User: The target is a bacterial polyketide cyclase.

Target sequence: MKDTRAVVTGFLNEVRSGRNPDAAGDYLAPKVLAHQLVAESPHTLERSPADYAAHVREFLRDYGVFELRVDELLVDGDKAYARWTQTGRDLAGRDGRPPSGAPLRQIGSACYRVADGRIVEYWIQSS

Starting minibinder sequence: MKLDLENMTDEEKIEVALEIAEEVSKEEGYSPEQEKTLLDSLVVILVAGMDIDLFLKRFPEAN

No experimental measurements are used here; structures and binding effects alike are computational predictions.

In the binder's loop after helix 2, M50 rests on target L74, K79, A80, Y81 and C111, and D51 makes a backbone hydrogen bond with target D76. If we introduce M50I and D51L, should we expect improvement?

Expert: No, expect a large decline. The mutant has no reliable pose, so its contacts cannot show which substitution is responsible. The starting design remains the running best.

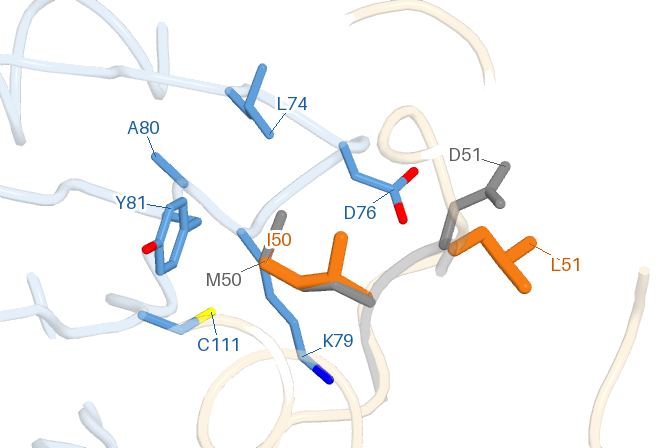
M50I and D51L near target L74, D76, K79 and Y81, with old side chains gray, new ones orange and target residues blue. In every panel, a dashed line is a polar contact in that particular model; a bond that most other predictions lack is treated as absent in the text.

User: Binder A62, in helix 3, touches target E72. Does A62D leave binding intact?

Expert: Yes, predicted binding is essentially untouched. D62 makes no lasting contact, and binder N63 loses its hydrogen bond to target R83, suggesting that this end contributes little. A62 stays.

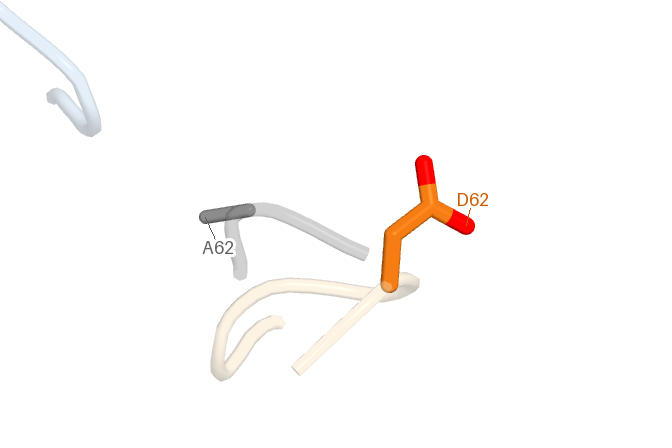
A62D, with the old binder overlaid on the new pose and no target residue close enough to draw.

User: Binder D40, in helix 2, touches and hydrogen-bonds to target Q125, while L54, in helix 3, meets target L74. Do D40M and L54V cost us anything?

Expert: Yes, predicted binding falls. M40 lies against target I107 and Q125 without the hydrogen bond, and V54 still reaches L74. The lost bond or the shorter side chain at 54 could be responsible. Neither substitution is kept.

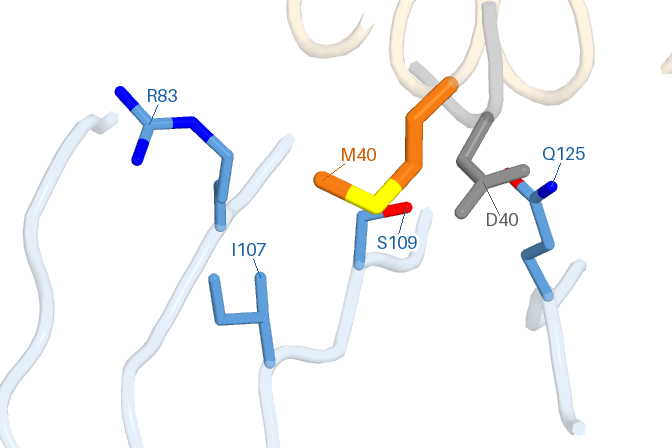
D40M beside target R83, I107, S109 and Q125.

User: In binder helix 2, V47 contacts target L37 and W123. A48 sits against target C111 and W123, with a backbone hydrogen bond to K79. Is binding lost with V47F and A48Y?

Expert: Yes, it is predicted to decline sharply, and no dependable pose emerges. Two aromatic rings may be too bulky where the helix lies close to the target. Both are discarded.

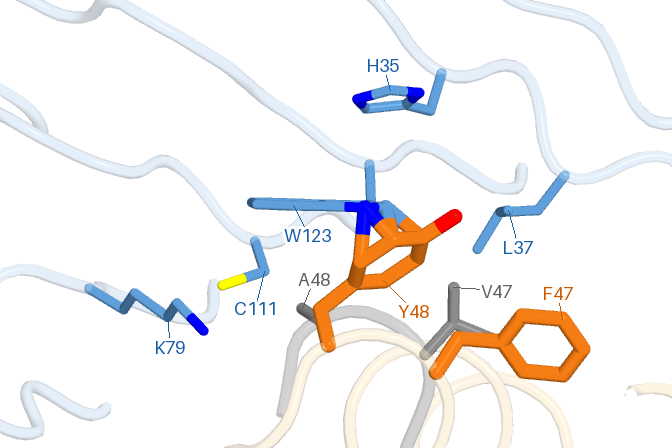
V47F and A48Y near target H35, L37, K79, C111 and W123.

User: Categorise A48S alone, at that same contact with target K79, C111 and W123: affinity-enhancing, affinity-reducing or affinity-neutral?

Expert: Affinity-enhancing, by prediction, and this mutant becomes the running best. S48 keeps the backbone bond and the packing, while binder M50 slips off target A80. Serine is probably small enough to fit, but the contacts do not explain the gain.

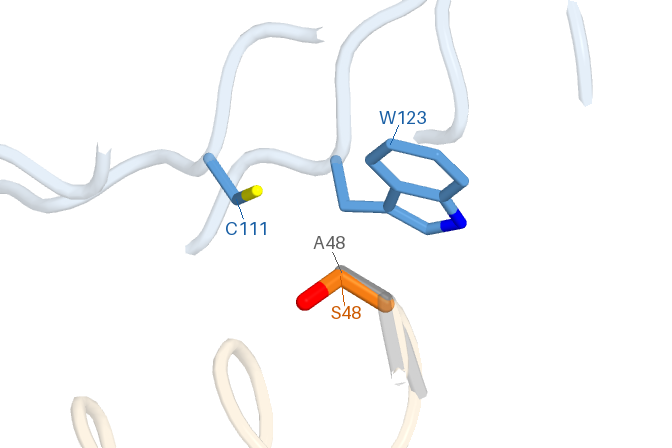
A48S beside target C111 and W123.

User: Binder V44, in helix 2, nestles against target Y81, A110, C111 and Q125. R58, in helix 3, now only grazes target E72 and L74. How do V44T and R58H change affinity?

Expert: They are predicted to lower it, so both are dropped. T44 keeps Y81, A110 and C111 but trades Q125 for target L37, which binder V47 releases. H58 touches L74, and binder D40's bond to Q125 becomes a backbone one. A hydroxyl may suit this largely nonpolar patch poorly, though R58H could also contribute.

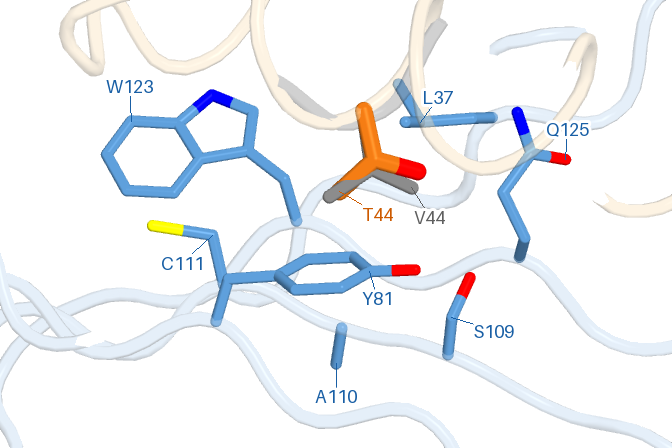
V44T among target L37, Y81, A110, C111 and Q125.

User: Binder S48 adjoins target K79, C111 and W123, and L54 leans on target L74. If we introduce S48E and L54S, should we expect improvement?

Expert: No, expect a steep decline, with no trustworthy pose. Glutamate may force bulk and charge into a tight site, while serine at 54 gives up a hydrophobic contact. The running best stands.

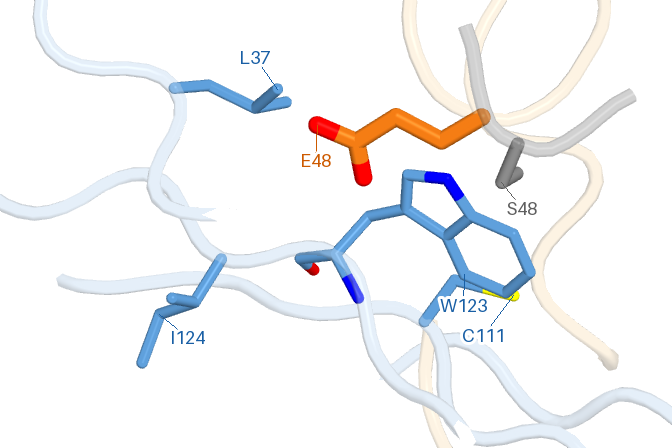
S48E overlaid on the earlier design's pose, near target L37, C111, W123 and I124.

User: Binder V43, in helix 2, presses on target L37. Does V43A leave binding intact?

Expert: No, it impairs predicted binding. A43 hardly reaches L37, binder V44 loses target Y81, and binder L54 loses target L74. New contacts from binder E11 to target P42 and binder V47 to target W123 do not compensate. Valine probably helps seat the helix, and it stays.

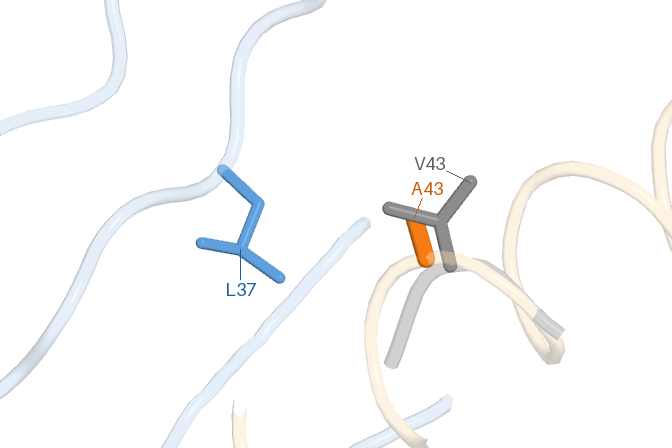
V43A beside target L37.

User: Binder D51 has that backbone hydrogen bond with target D76. Does D51N cost us anything?

Expert: No cost is predicted; binding holds. N51 keeps the bond, and binder R58 gains a salt bridge with target E72 as binder L54 leaves target L74. A backbone bond plausibly needs no charge on the side chain. Without a gain, D51 remains.

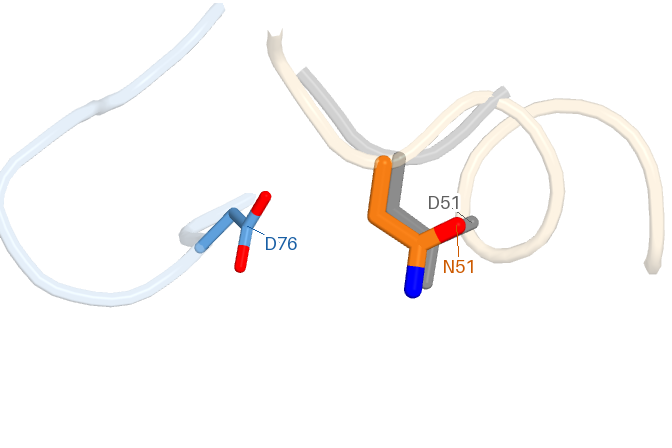
D51N beside target D76.

User: The binder's terminal N63 has no stable target contact in the running best. Is binding lost with N63Y?

Expert: No, it is preserved in the prediction. Y63 settles against target R83, but a contact from a presumably mobile terminus seems to add little. It is not adopted.

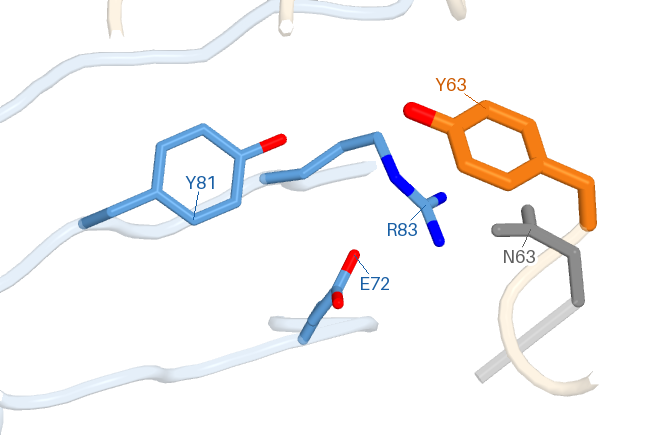
N63Y near target E72, Y81 and R83.

User: Binder F55, in helix 3, lies against target L74 and Y81. Which category does F55Q fall into?

Expert: It is predicted to be affinity-reducing. Q55 finds no steady partner, and binder L54 also loses L74, although binder R58 forms a salt bridge with target E72. Polar glutamine probably cannot replace the ring on this hydrophobic surface, so F55 stays.

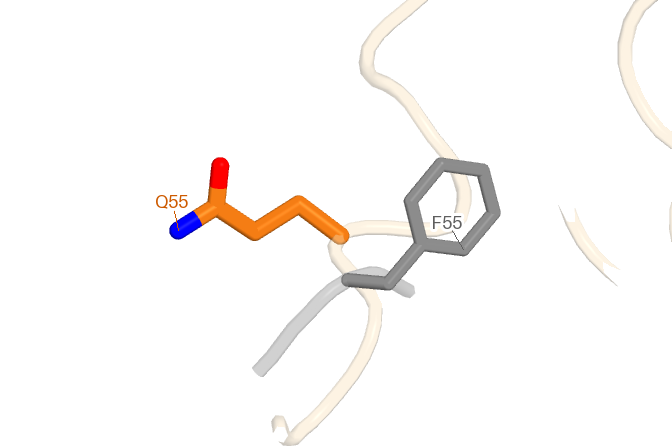
F55Q, with the old binder overlaid on the new pose and no target residue near enough to show.

User: In the binder's loop, G49 just brushes target K79, and D51 bonds to target D76 through the backbone. How do G49Y and D51Q change affinity?

Expert: The prediction lowers it greatly and gives no reliable pose. Glycine may allow a turn that tyrosine cannot make, but D51Q could share the blame. Neither is retained.

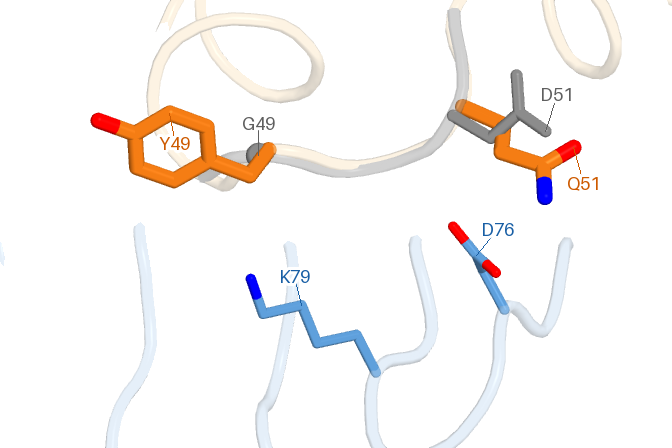
G49Y and D51Q near target D76 and K79.

User: Binder D40 touches and hydrogen-bonds to target Q125, and V47 now contacts only target L37. If we introduce D40S and V47M, should we expect improvement?

Expert: No, expect no meaningful change. S40 only skims target S109 and Q125, while M47 keeps L37 and adds a backbone hydrogen bond to target W123. Both may be tolerated, or a gain may offset a loss. The running best is unchanged.

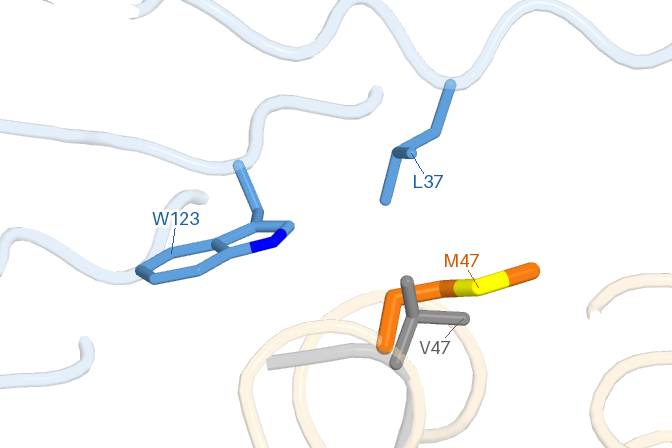
V47M beside target L37 and W123.

User: Take binder D51, bonded to target D76, and L54, resting on target L74. Do D51E and L54F leave binding intact?

Expert: No, predicted binding weakens. E51 keeps the backbone bond and also lies against D76, while F54 scarcely meets L74. Neighbouring negative charges or a poorly fitting ring could account for it. Both are set aside.

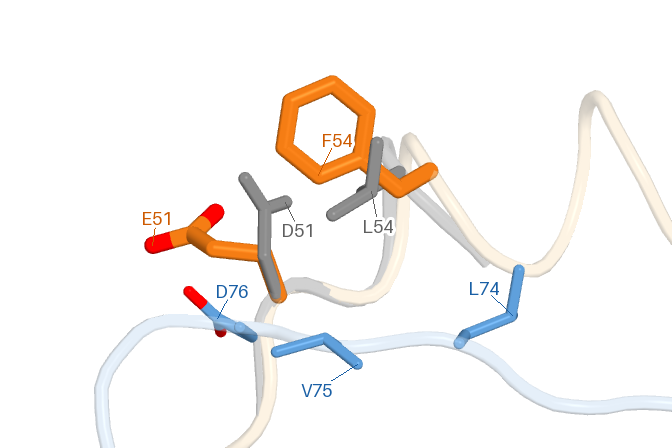
D51E and L54F near target L74, V75 and D76.

User: Binder T37, in helix 2, contacts target R83, and M50 covers target L74, K79, Y81 and C111. Do T37I and M50V cost us anything?

Expert: No, they gain predicted binding, making this the new running best. I37 keeps R83 and reaches target I107. V50 touches target D76 and K79, and binder D40 loses its hydrogen bond to target Q125. Added hydrophobic packing at I107 is a plausible reason, but the two effects cannot be separated.

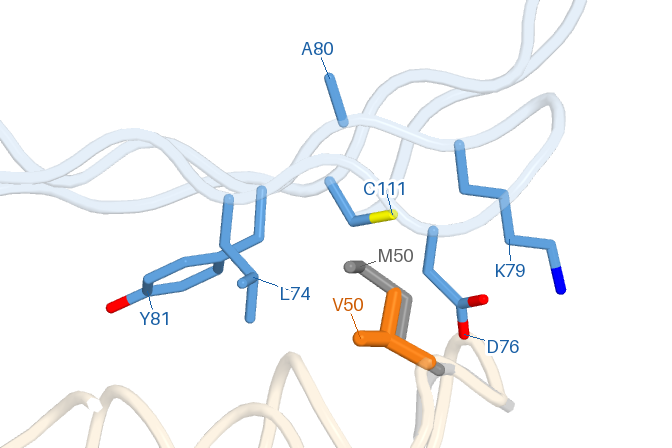
M50V near target L74, D76, K79, Y81 and C111.

User: Binder V44 still sits against target Y81, A110, C111 and Q125. Is binding lost with V44N?

Expert: Yes, the predicted decline is large. N44 hydrogen-bonds to target S109, including its backbone, and to Q125, and shifts its packing to target W123 and I124. Nearby binder residues gain contacts, but binder E33 loses a salt bridge with target R105, and binder I37 leaves target R83. The new bonds apparently cannot replace valine's nonpolar fit, so V44 stays.

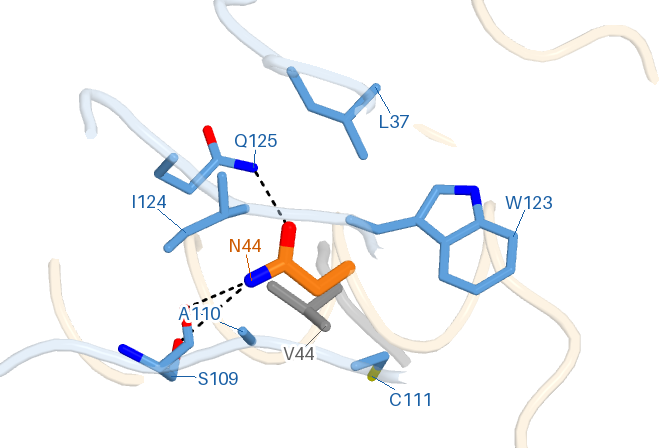
V44N among target S109, A110, C111, W123, I124 and Q125.

User: Binder D40 now simply rests on target Q125. How would you categorise D40T?

Expert: As affinity-reducing in the prediction. T40 still touches Q125, so the contacts leave this unexplained, though threonine's branched side chain generally suits helices poorly. D40 is retained.

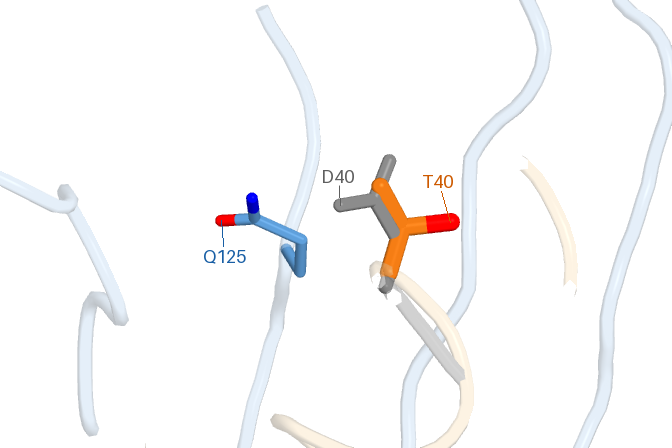
D40T beside target Q125.

User: With binder V44 on target Y81, A110, C111 and Q125, and L54 on target L74, how do V44N and L54K together change affinity?

Expert: They are expected to lower it sharply. N44 again bonds to target S109 and touches I124. K54 keeps L74 and forms a salt bridge with target D76, but binder F55 loses L74 and binder I37 loses target R83. V44N alone gives a large predicted drop, and the salt bridge evidently does not rescue it. Neither is kept.

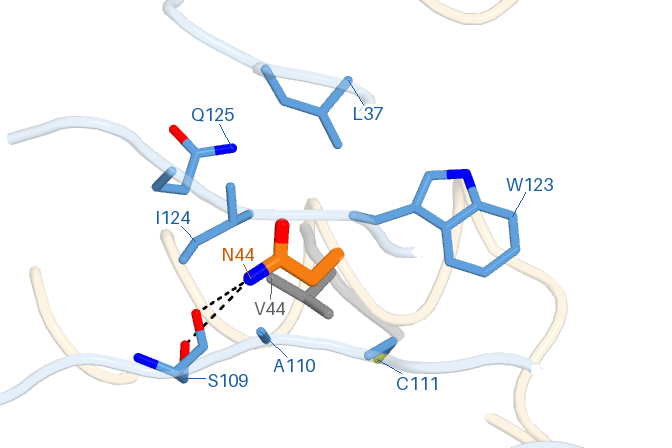
V44N, in the double mutant, near target S109, A110, C111 and I124.

User: Binder V47 touches target L37. If we introduce V47A, should we expect improvement?

Expert: No, expect a decline. A47 touches target L37 and W123, with a backbone hydrogen bond to W123, and binder D10 and E11 pick up contacts with target P42. These additions do not explain the drop; alanine may simply fill the space less well. V47 stays.

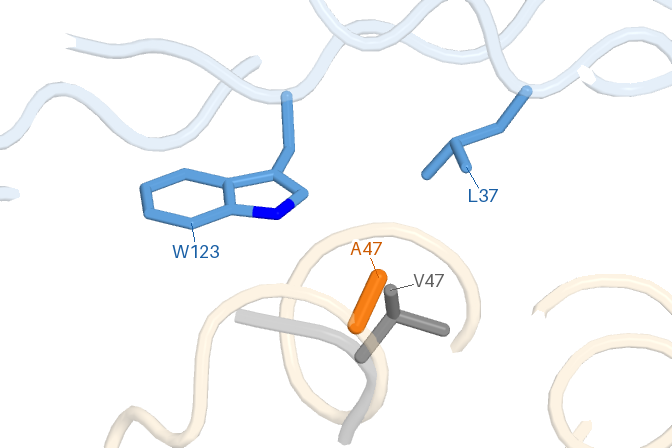
V47A beside target L37 and W123.

User: Which design is best overall, and what does this target want from a binder?

Expert: The best carries T37I, A48S and M50V. It is predicted to bind better than the starting design, with a confidently modelled interface.

Final sequence: MKLDLENMTDEEKIEVALEIAEEVSKEEGYSPEQEKILLDSLVVILVSGVDIDLFLKRFPEAN

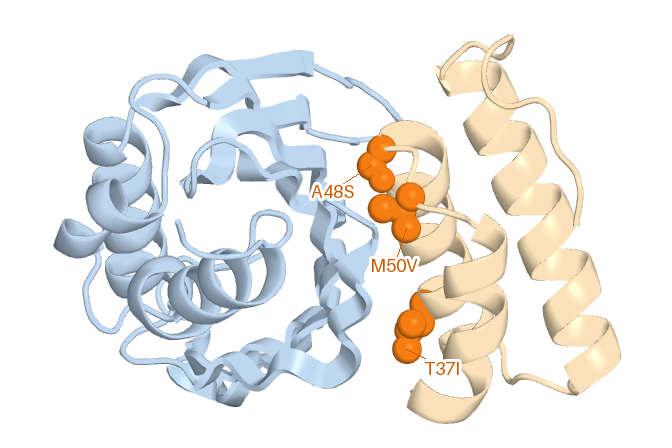
The final complex, with the target pale blue, the binder pale orange and the side chains that differ from the start as orange spheres.

The predictions favor a mostly nonpolar face of helix 2 lying across the target's strands. Binder V44 is central, against target Y81, A110, C111 and Q125, with binder S41 and I45 also meeting Y81. Binder positions 43 and 47 favor hydrophobic side chains larger than alanine against target L37. Position 48 favors a small residue beside target C111 and W123, with serine preferred to alanine. Binder I37 and V50 are favored as a pair, and aspartate is preferred to threonine at 40.

In the binder's loop, aspartate or asparagine at 51 supports the backbone bond with target D76. In helix 3, the predictions favor keeping F55 on target L74 and Y81, and probably L54 beside it, while positions 62 and 63 appear tolerant.

They disfavor polar residues at binder positions 44 and 55 and, less certainly because those substitutions come in pairs, bulky ones at 48 and 49. An added hydrogen bond or salt bridge does not make up, in these predictions, for lost hydrophobic packing.